# Reshaping a nanobody interface against an ATPase domain

The target is an ATPase F1/V1/A1 complex alpha/beta subunit N-terminal domain-containing protein from Candidatus Collierbacteria, or one domain of it: MKITGKIIGVVGGVARVKFGQAMPKIYELCEGPNRSLIMVYASHGTSVVDCLILRGRGGLGADEEITATGEIMQVPAGMQLWGE

The starting binder is a 121-residue nanobody: EVQLVESGGGLVQAGGSLRLSCAASGRGFEILLAGWFRQAPGKERTFVARIIWDNGITYYADSVKGRFTISRDNAKNTVYLQMNSLKPEDTAIYYCAALIVGPSGRPGFYWGQGTQVTVSS

Predicted structure:
Amino acid sequence: MKITGKIIGVVGGVARVKFGQAMPKIYELCEGPNRSLIMVYASHGTSVVDCLILRGRGGLGADEEITATGEIMQVPAGMQLWGE
Amino acid sequence: EVQLVESGGGLVQAGGSLRLSCAASGRGFEILLAGWFRQAPGKERTFVARIIWDNGITYYADSVKGRFTISRDNAKNTVYLQMNSLKPEDTAIYYCAALIVGPSGRPGFYWGQGTQVTVSS
């Protein structure tokens, strides 16, 4: 079963996404409409994550559905590729 | 397969400037995210700057903000780091890194070999 959430806001290339009972993991890739691709880089509490928009074809907006892919990027220890 | 090659490092006096380049080469790849990291001797590799390929949005470590500028050239598959007002503490090996979708369709992180930047007082 795919883990799904909805965008609640987009600022400066970051999408904030609210997920239901299951959440994606840090560095997990998620897909949106039109083959858009975002990557989880921070979590806020139990249901909200911030995602870096890697491919935002046609723009991403509030209420659009995001699906976790299960593919988690392996970031080497001591390395960080995301912003605040 | 995709390869990243850095160039432009060297020895420079404090207050000087350098421009680093990192060219991606290969067949059938898409760059999603590119950035620069640096590692001083005996220290952990740390983030410097990144650019999101699709929209060009940048982000900088606080220690370099206002002095360094990351940019990219889509036609050349190249990311740049313009380094101004260099300080001795900027001395490090600078690594290019990128999140790339290769011919397999699977995204992965790729790293260059590193280029030495030495800032003398």

The target site combines a hydrophobic strand surface (L29, L37, M39, L52, L54), several arginines (R35, R55, R57) and a largely nonpolar loop from E71 to G83. The nanobody initially meets the strands mainly through CDR1 and CDR2, and the loop mainly through CDR3 and its framework.

Nothing here was measured: all structures and binding effects are a model's predictions. Numbering runs sequentially along each chain, without an antibody scheme, and residues are the binder's unless assigned to the target.

## 1. I52E and D54N

With I52E and D54N in CDR2, the nanobody is predicted to bind far more weakly. Originally, I52 rests against target L52 and L54, while D54 hydrogen-bonds to the backbone of target G56. The variant cannot be placed reliably, but burying a charge among leucines is plausibly costly.

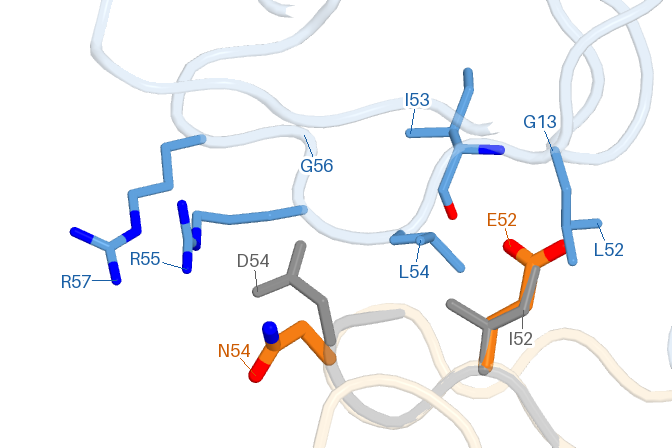
I52E and D54N overlaid on the earlier pose near target L52 to R57, with old side chains gray, new ones orange and target residues blue. These views use one predicted model apiece and draw its polar contacts as dashes; only those that persist from model to model count as bonds in the text.

## 2. L32V and F109Y

Pairing L32V in CDR1 with F109Y in CDR3 gives much weaker predicted binding. L32 originally contacts target L54, and F109 target V75. No dependable pose emerges, though a shorter side chain or an added hydroxyl could spoil these nonpolar fits.

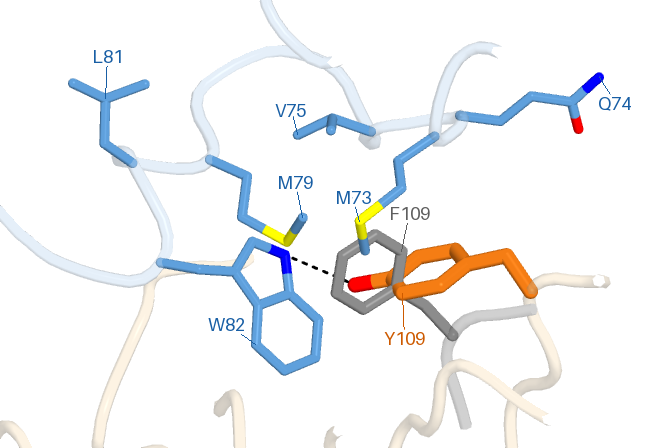
F109Y beside target M73, V75 and M79.

## 3. N55V and Y59S

The CDR2 variant N55V with Y59S is predicted to bind more weakly. V55 gains contact with target R57, but S59 only grazes target G83 and E84, which the tyrosine lay against. Losing the ring may outweigh the gains.

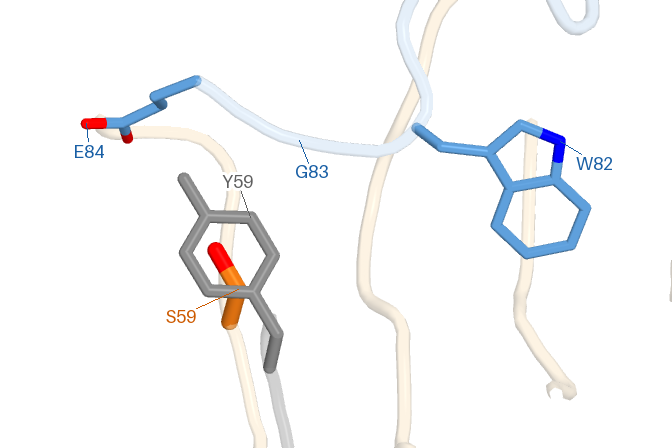
Y59S near target W82, G83 and E84.

## 4. L33F and D54Y

L33F in CDR1 and D54Y in CDR2 sharply weaken predicted binding, leaving the pose uncertain. Beforehand, L33 skims target L54 and L81, and D54 sits against target R55 and G56. The aromatic rings may be too bulky.

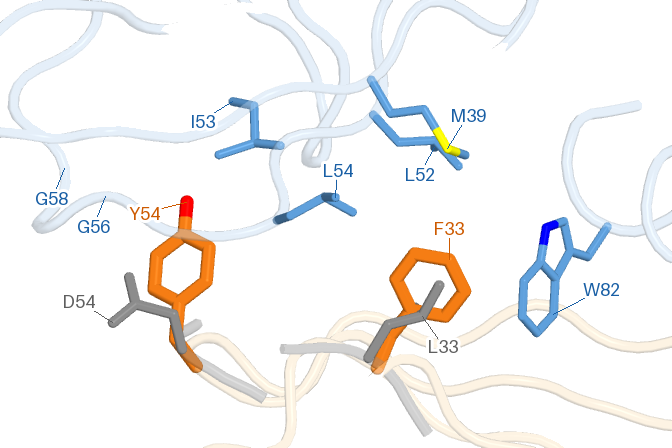
D54Y and L33F among target M39, L54, G56 and W82.

## 5. I57S and V101E

Carrying I57S in CDR2 and V101E in CDR3, the nanobody is predicted to bind more tightly. Position 57 gives up target G12 and just brushes target W82. V101 had no steady partner, whereas E101 forms salt bridges with target R35 and R55. Charge pairing could help, but its effect cannot be separated from the serine's. Both replacements are carried forward.

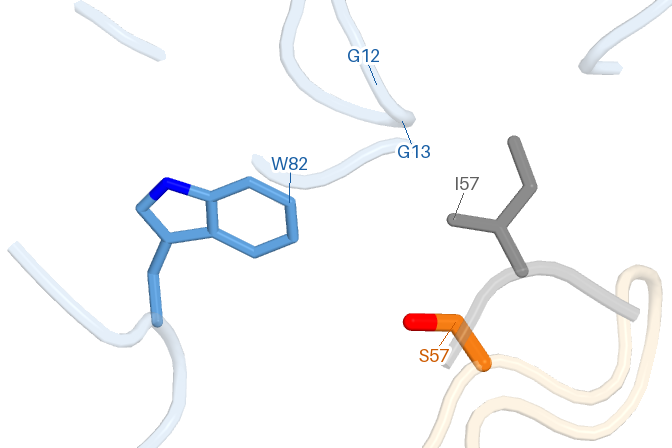
I57S near target G12, G13 and W82.

## 6. I52W and N55I

Adding I52W and N55I to the best design so far makes predicted binding far weaker. W52 keeps the leucine contacts and reaches target R57 and E84, and I55 also meets that arginine. However, the pose shifts, and framework F37 loses target P76 and M79. Accommodating tryptophan may pull the framework out of place.

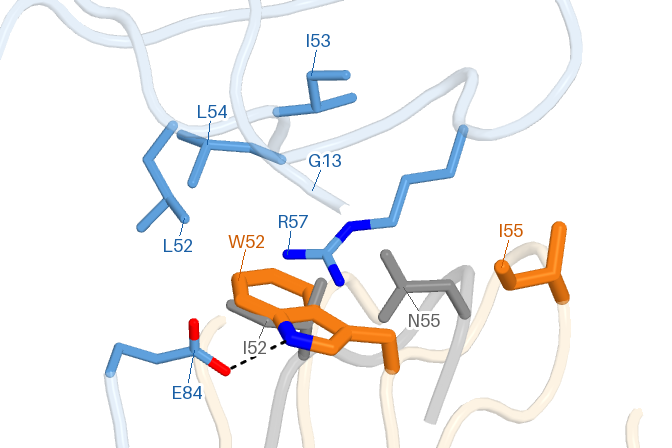
I52W and N55I with target L52, L54, R57 and E84.

## 7. R50V and Y59F

With R50V and Y59F in CDR2, the variant is expected to bind more weakly. Both new side chains settle against target W82, but position 50 loses its hydrogen bond to the backbone of target L81, and position 59 leaves target Q80 and G83. Nonpolar contact apparently fails to compensate.

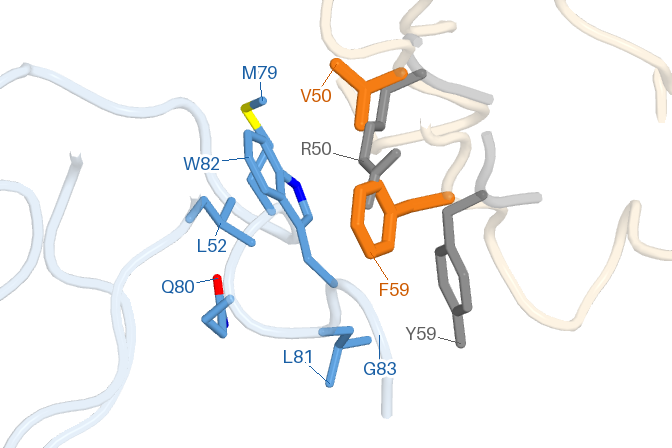
Y59F and R50V beside target L52 and M79 to G83.

## 8. D54E and P107S

D54E in CDR2 and P107S in CDR3 yield tighter predicted binding. E54 hydrogen-bonds to the target backbone at R57 as well as G56, probably thanks to its longer reach. S107 trades target L29 for M73 and makes a backbone hydrogen bond to target E71. Elsewhere, E30 gains a salt bridge with target R35. This becomes the best design so far.

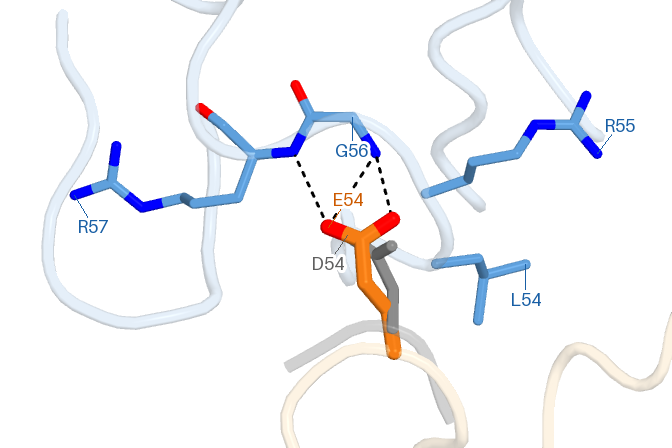
D54E alongside target L54 to R57.

## 9. R50K and I52L

The R50K and I52L variant is predicted to bind much more weakly. L52 retains contact with target L52, but K50 bonds to the target backbone at W82 instead of Q80 and L81, and framework F47 loses target M79 and Q80. Lysine preserves the charge but perhaps not arginine's hydrogen-bonding geometry.

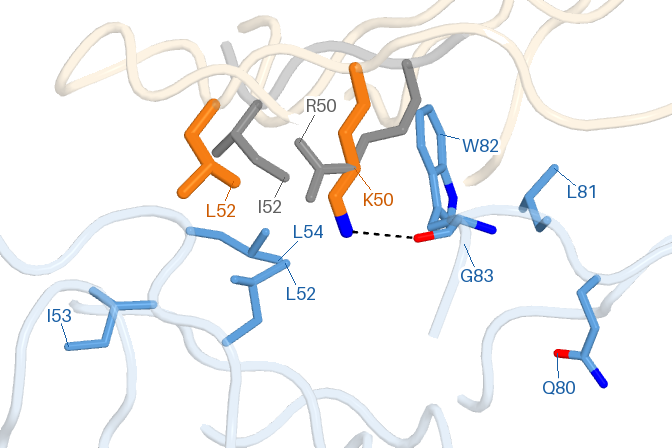
R50K and I52L with target L52, Q80, L81 and W82.

## 10. N55S and E101K

N55S and E101K leave predicted binding about the same. S55 only brushes target R57, and K101 gives up the salt bridges to target R35 and R55. The contacts do not explain this tolerance, which suggests that those bridges are dispensable. Neither replacement is kept.

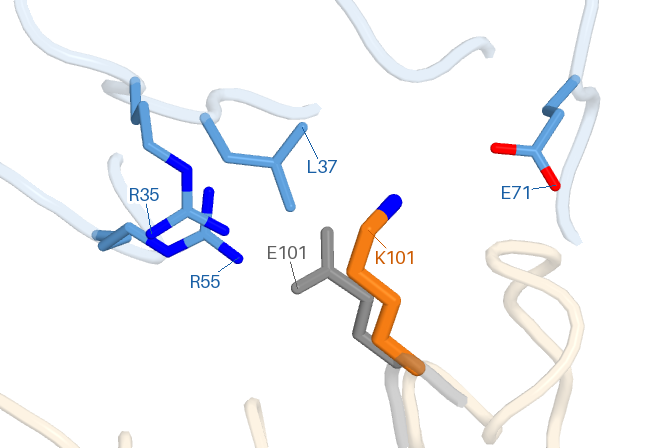
E101K near target R35, R55 and E71.

## 11. R106W and F109P

Predicted binding is far weaker with R106W and F109P in CDR3. W106 spreads beyond target E71 to residues including L29 and L37. Yet where F109 covered target Q74, V75, P76 and M79, proline retains only Q74, and the pose moves. The phenyl ring may be an anchor.

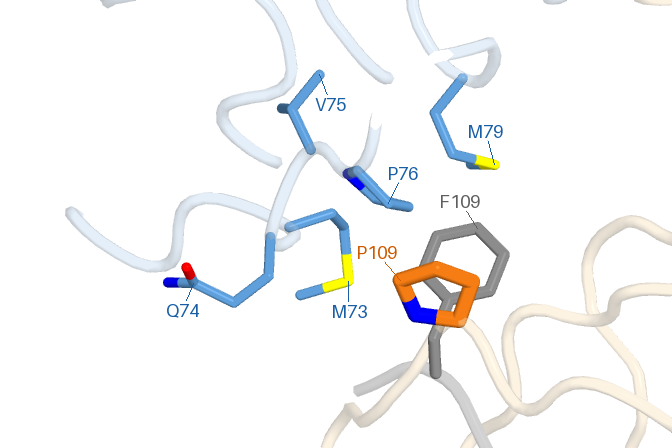
F109P beside target M73 to P76 and M79.

## 12. I52P and G105S

Combining I52P with G105S in CDR3 is predicted to weaken binding greatly. S105, like the glycine, hardly reaches target E71. P52 largely loses target L52, and the nanobody repositions. Proline may both remove packing and distort CDR2.

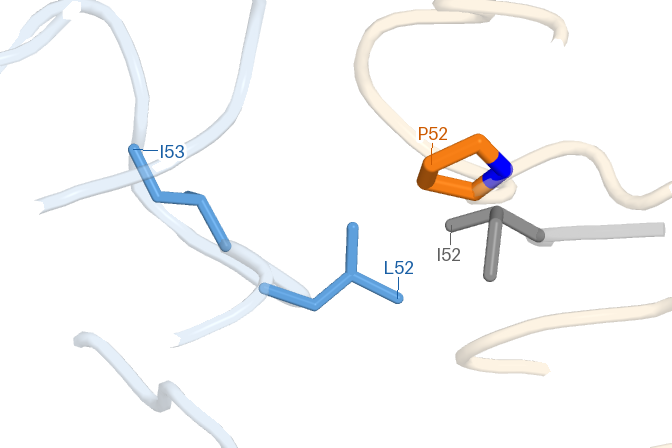
I52P next to target L52 and I53.

## 13. R50I and E54T

A variant bearing R50I and E54T is predicted to bind far more weakly. The hydrogen bonds to the target backbone at Q80, L81, G56 and R57 disappear, and T54 bonds to target L54 in an altered pose. The longer polar side chains probably help orient the nanobody.

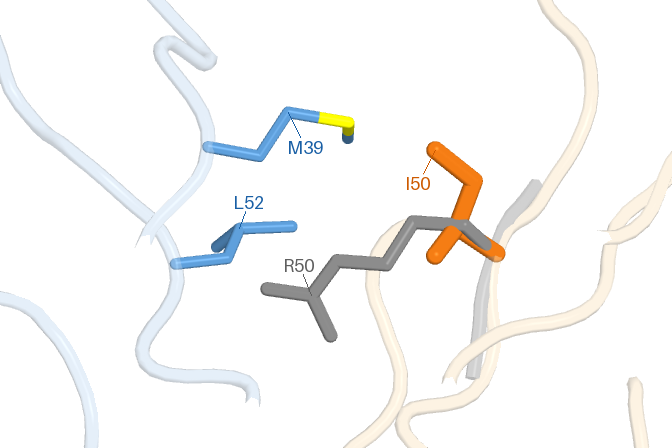
R50I near target M39 and L52, with the old binder overlaid on the new pose.

## 14. Y59L and R106K

Y59L with R106K is predicted to bind more tightly. L59 lies along target Q80, L81 and W82, where tyrosine met Q80 and G83, while K106 retains only a glancing contact with target E71. L33 also gains target L54 and M79. Leucine may suit this nonpolar stretch, though either replacement could contribute. Both join the best design so far.

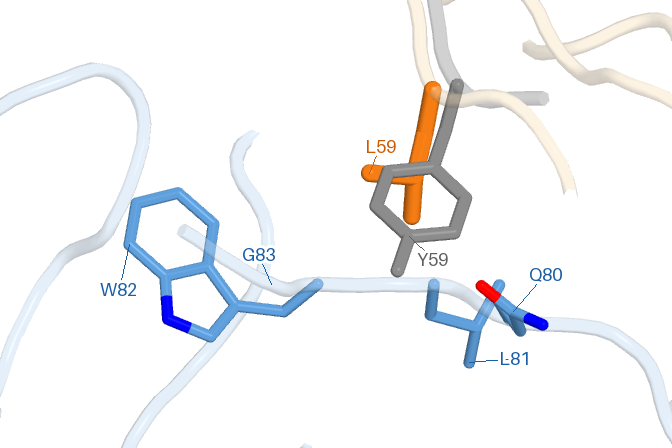
Y59L beside target Q80 to G83.

## 15. L99F and S107R

With L99F and S107R in CDR3, predicted binding is essentially unchanged. F99 adds target L29 and L54 to its contact with M73, and R107 leaves target M73 for salt bridges with target E31 and E71. Possibly offsetting this, R107 approaches the like-charged target R55, and L32 and L33 lose target L54. The pair is not retained.

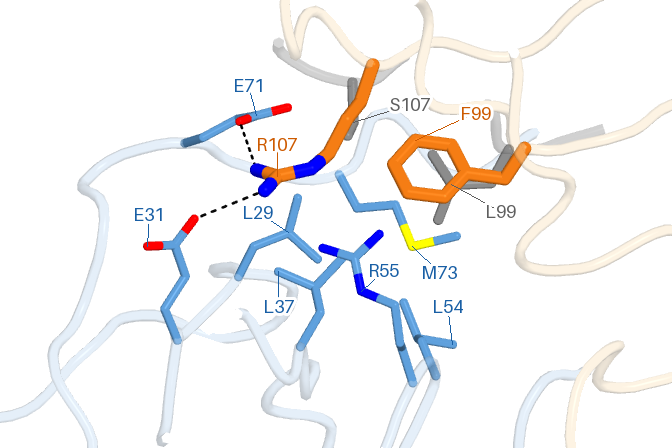
S107R and L99F among target L29, E31, L54, R55 and E71.

## 16. E54D and F109A

E54D and F109A produce much weaker predicted binding. D54 still touches target R55 but loses the hydrogen bonds to target G56 and R57, while A109 no longer covers target V75, P76 or M79. Both side chains may be too short, although aspartate served in earlier designs.

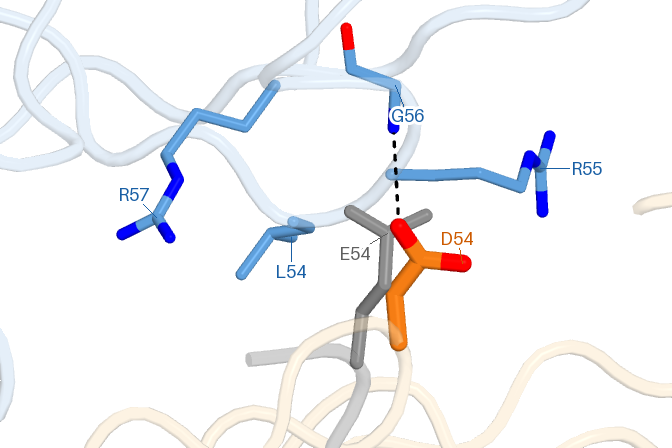
E54D alongside target L54 to R57.

## The resulting design

The overall best is variant 14, carrying D54E, I57S, Y59L, V101E, R106K and P107S: EVQLVESGGGLVQAGGSLRLSCAASGRGFEILLAGWFRQAPGKERTFVARIIWENGSTLYADSVKGRFTISRDNAKNTVYLQMNSLKPEDTAIYYCAALIEGPSGKSGFYWGQGTQVTVSS

It is predicted to bind far more tightly than the starting nanobody, with a confidently modelled interface.

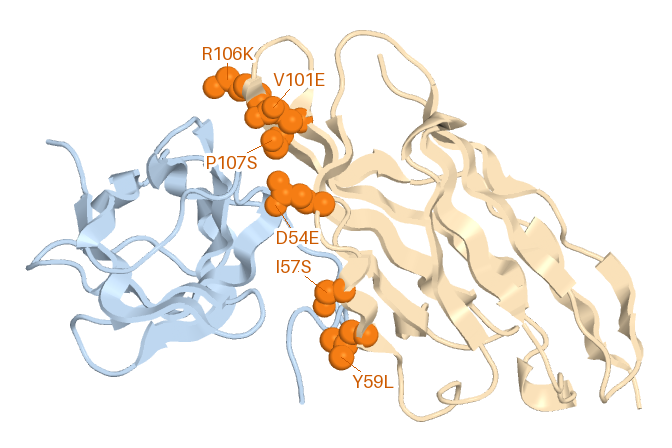
The final complex, with the target pale blue, the binder pale orange and side chains that differ from the start as orange spheres.

## What this target wants from a binder

Because replacements came in pairs, preferences at single positions are inferences. The predictions favor closely fitted nonpolar side chains: I52 on target L52, L32 and L33 around target L54, L59 along target Q80 to W82, and F109 across target Q74 to P76 and M79, supported by framework F37, F47 and W111. They also favor long polar side chains that reach the target backbone, with R50 bonding to target L81 and E54 to target G56 and R57. E30 and E101 pair with target arginines, although the charge at 101 appears negotiable.

The predictions argue against replacing R50, I52 or F109, even with similar residues, and against shortening E54. Extra contacts or salt bridges appear to offer little when they displace the packing already in place.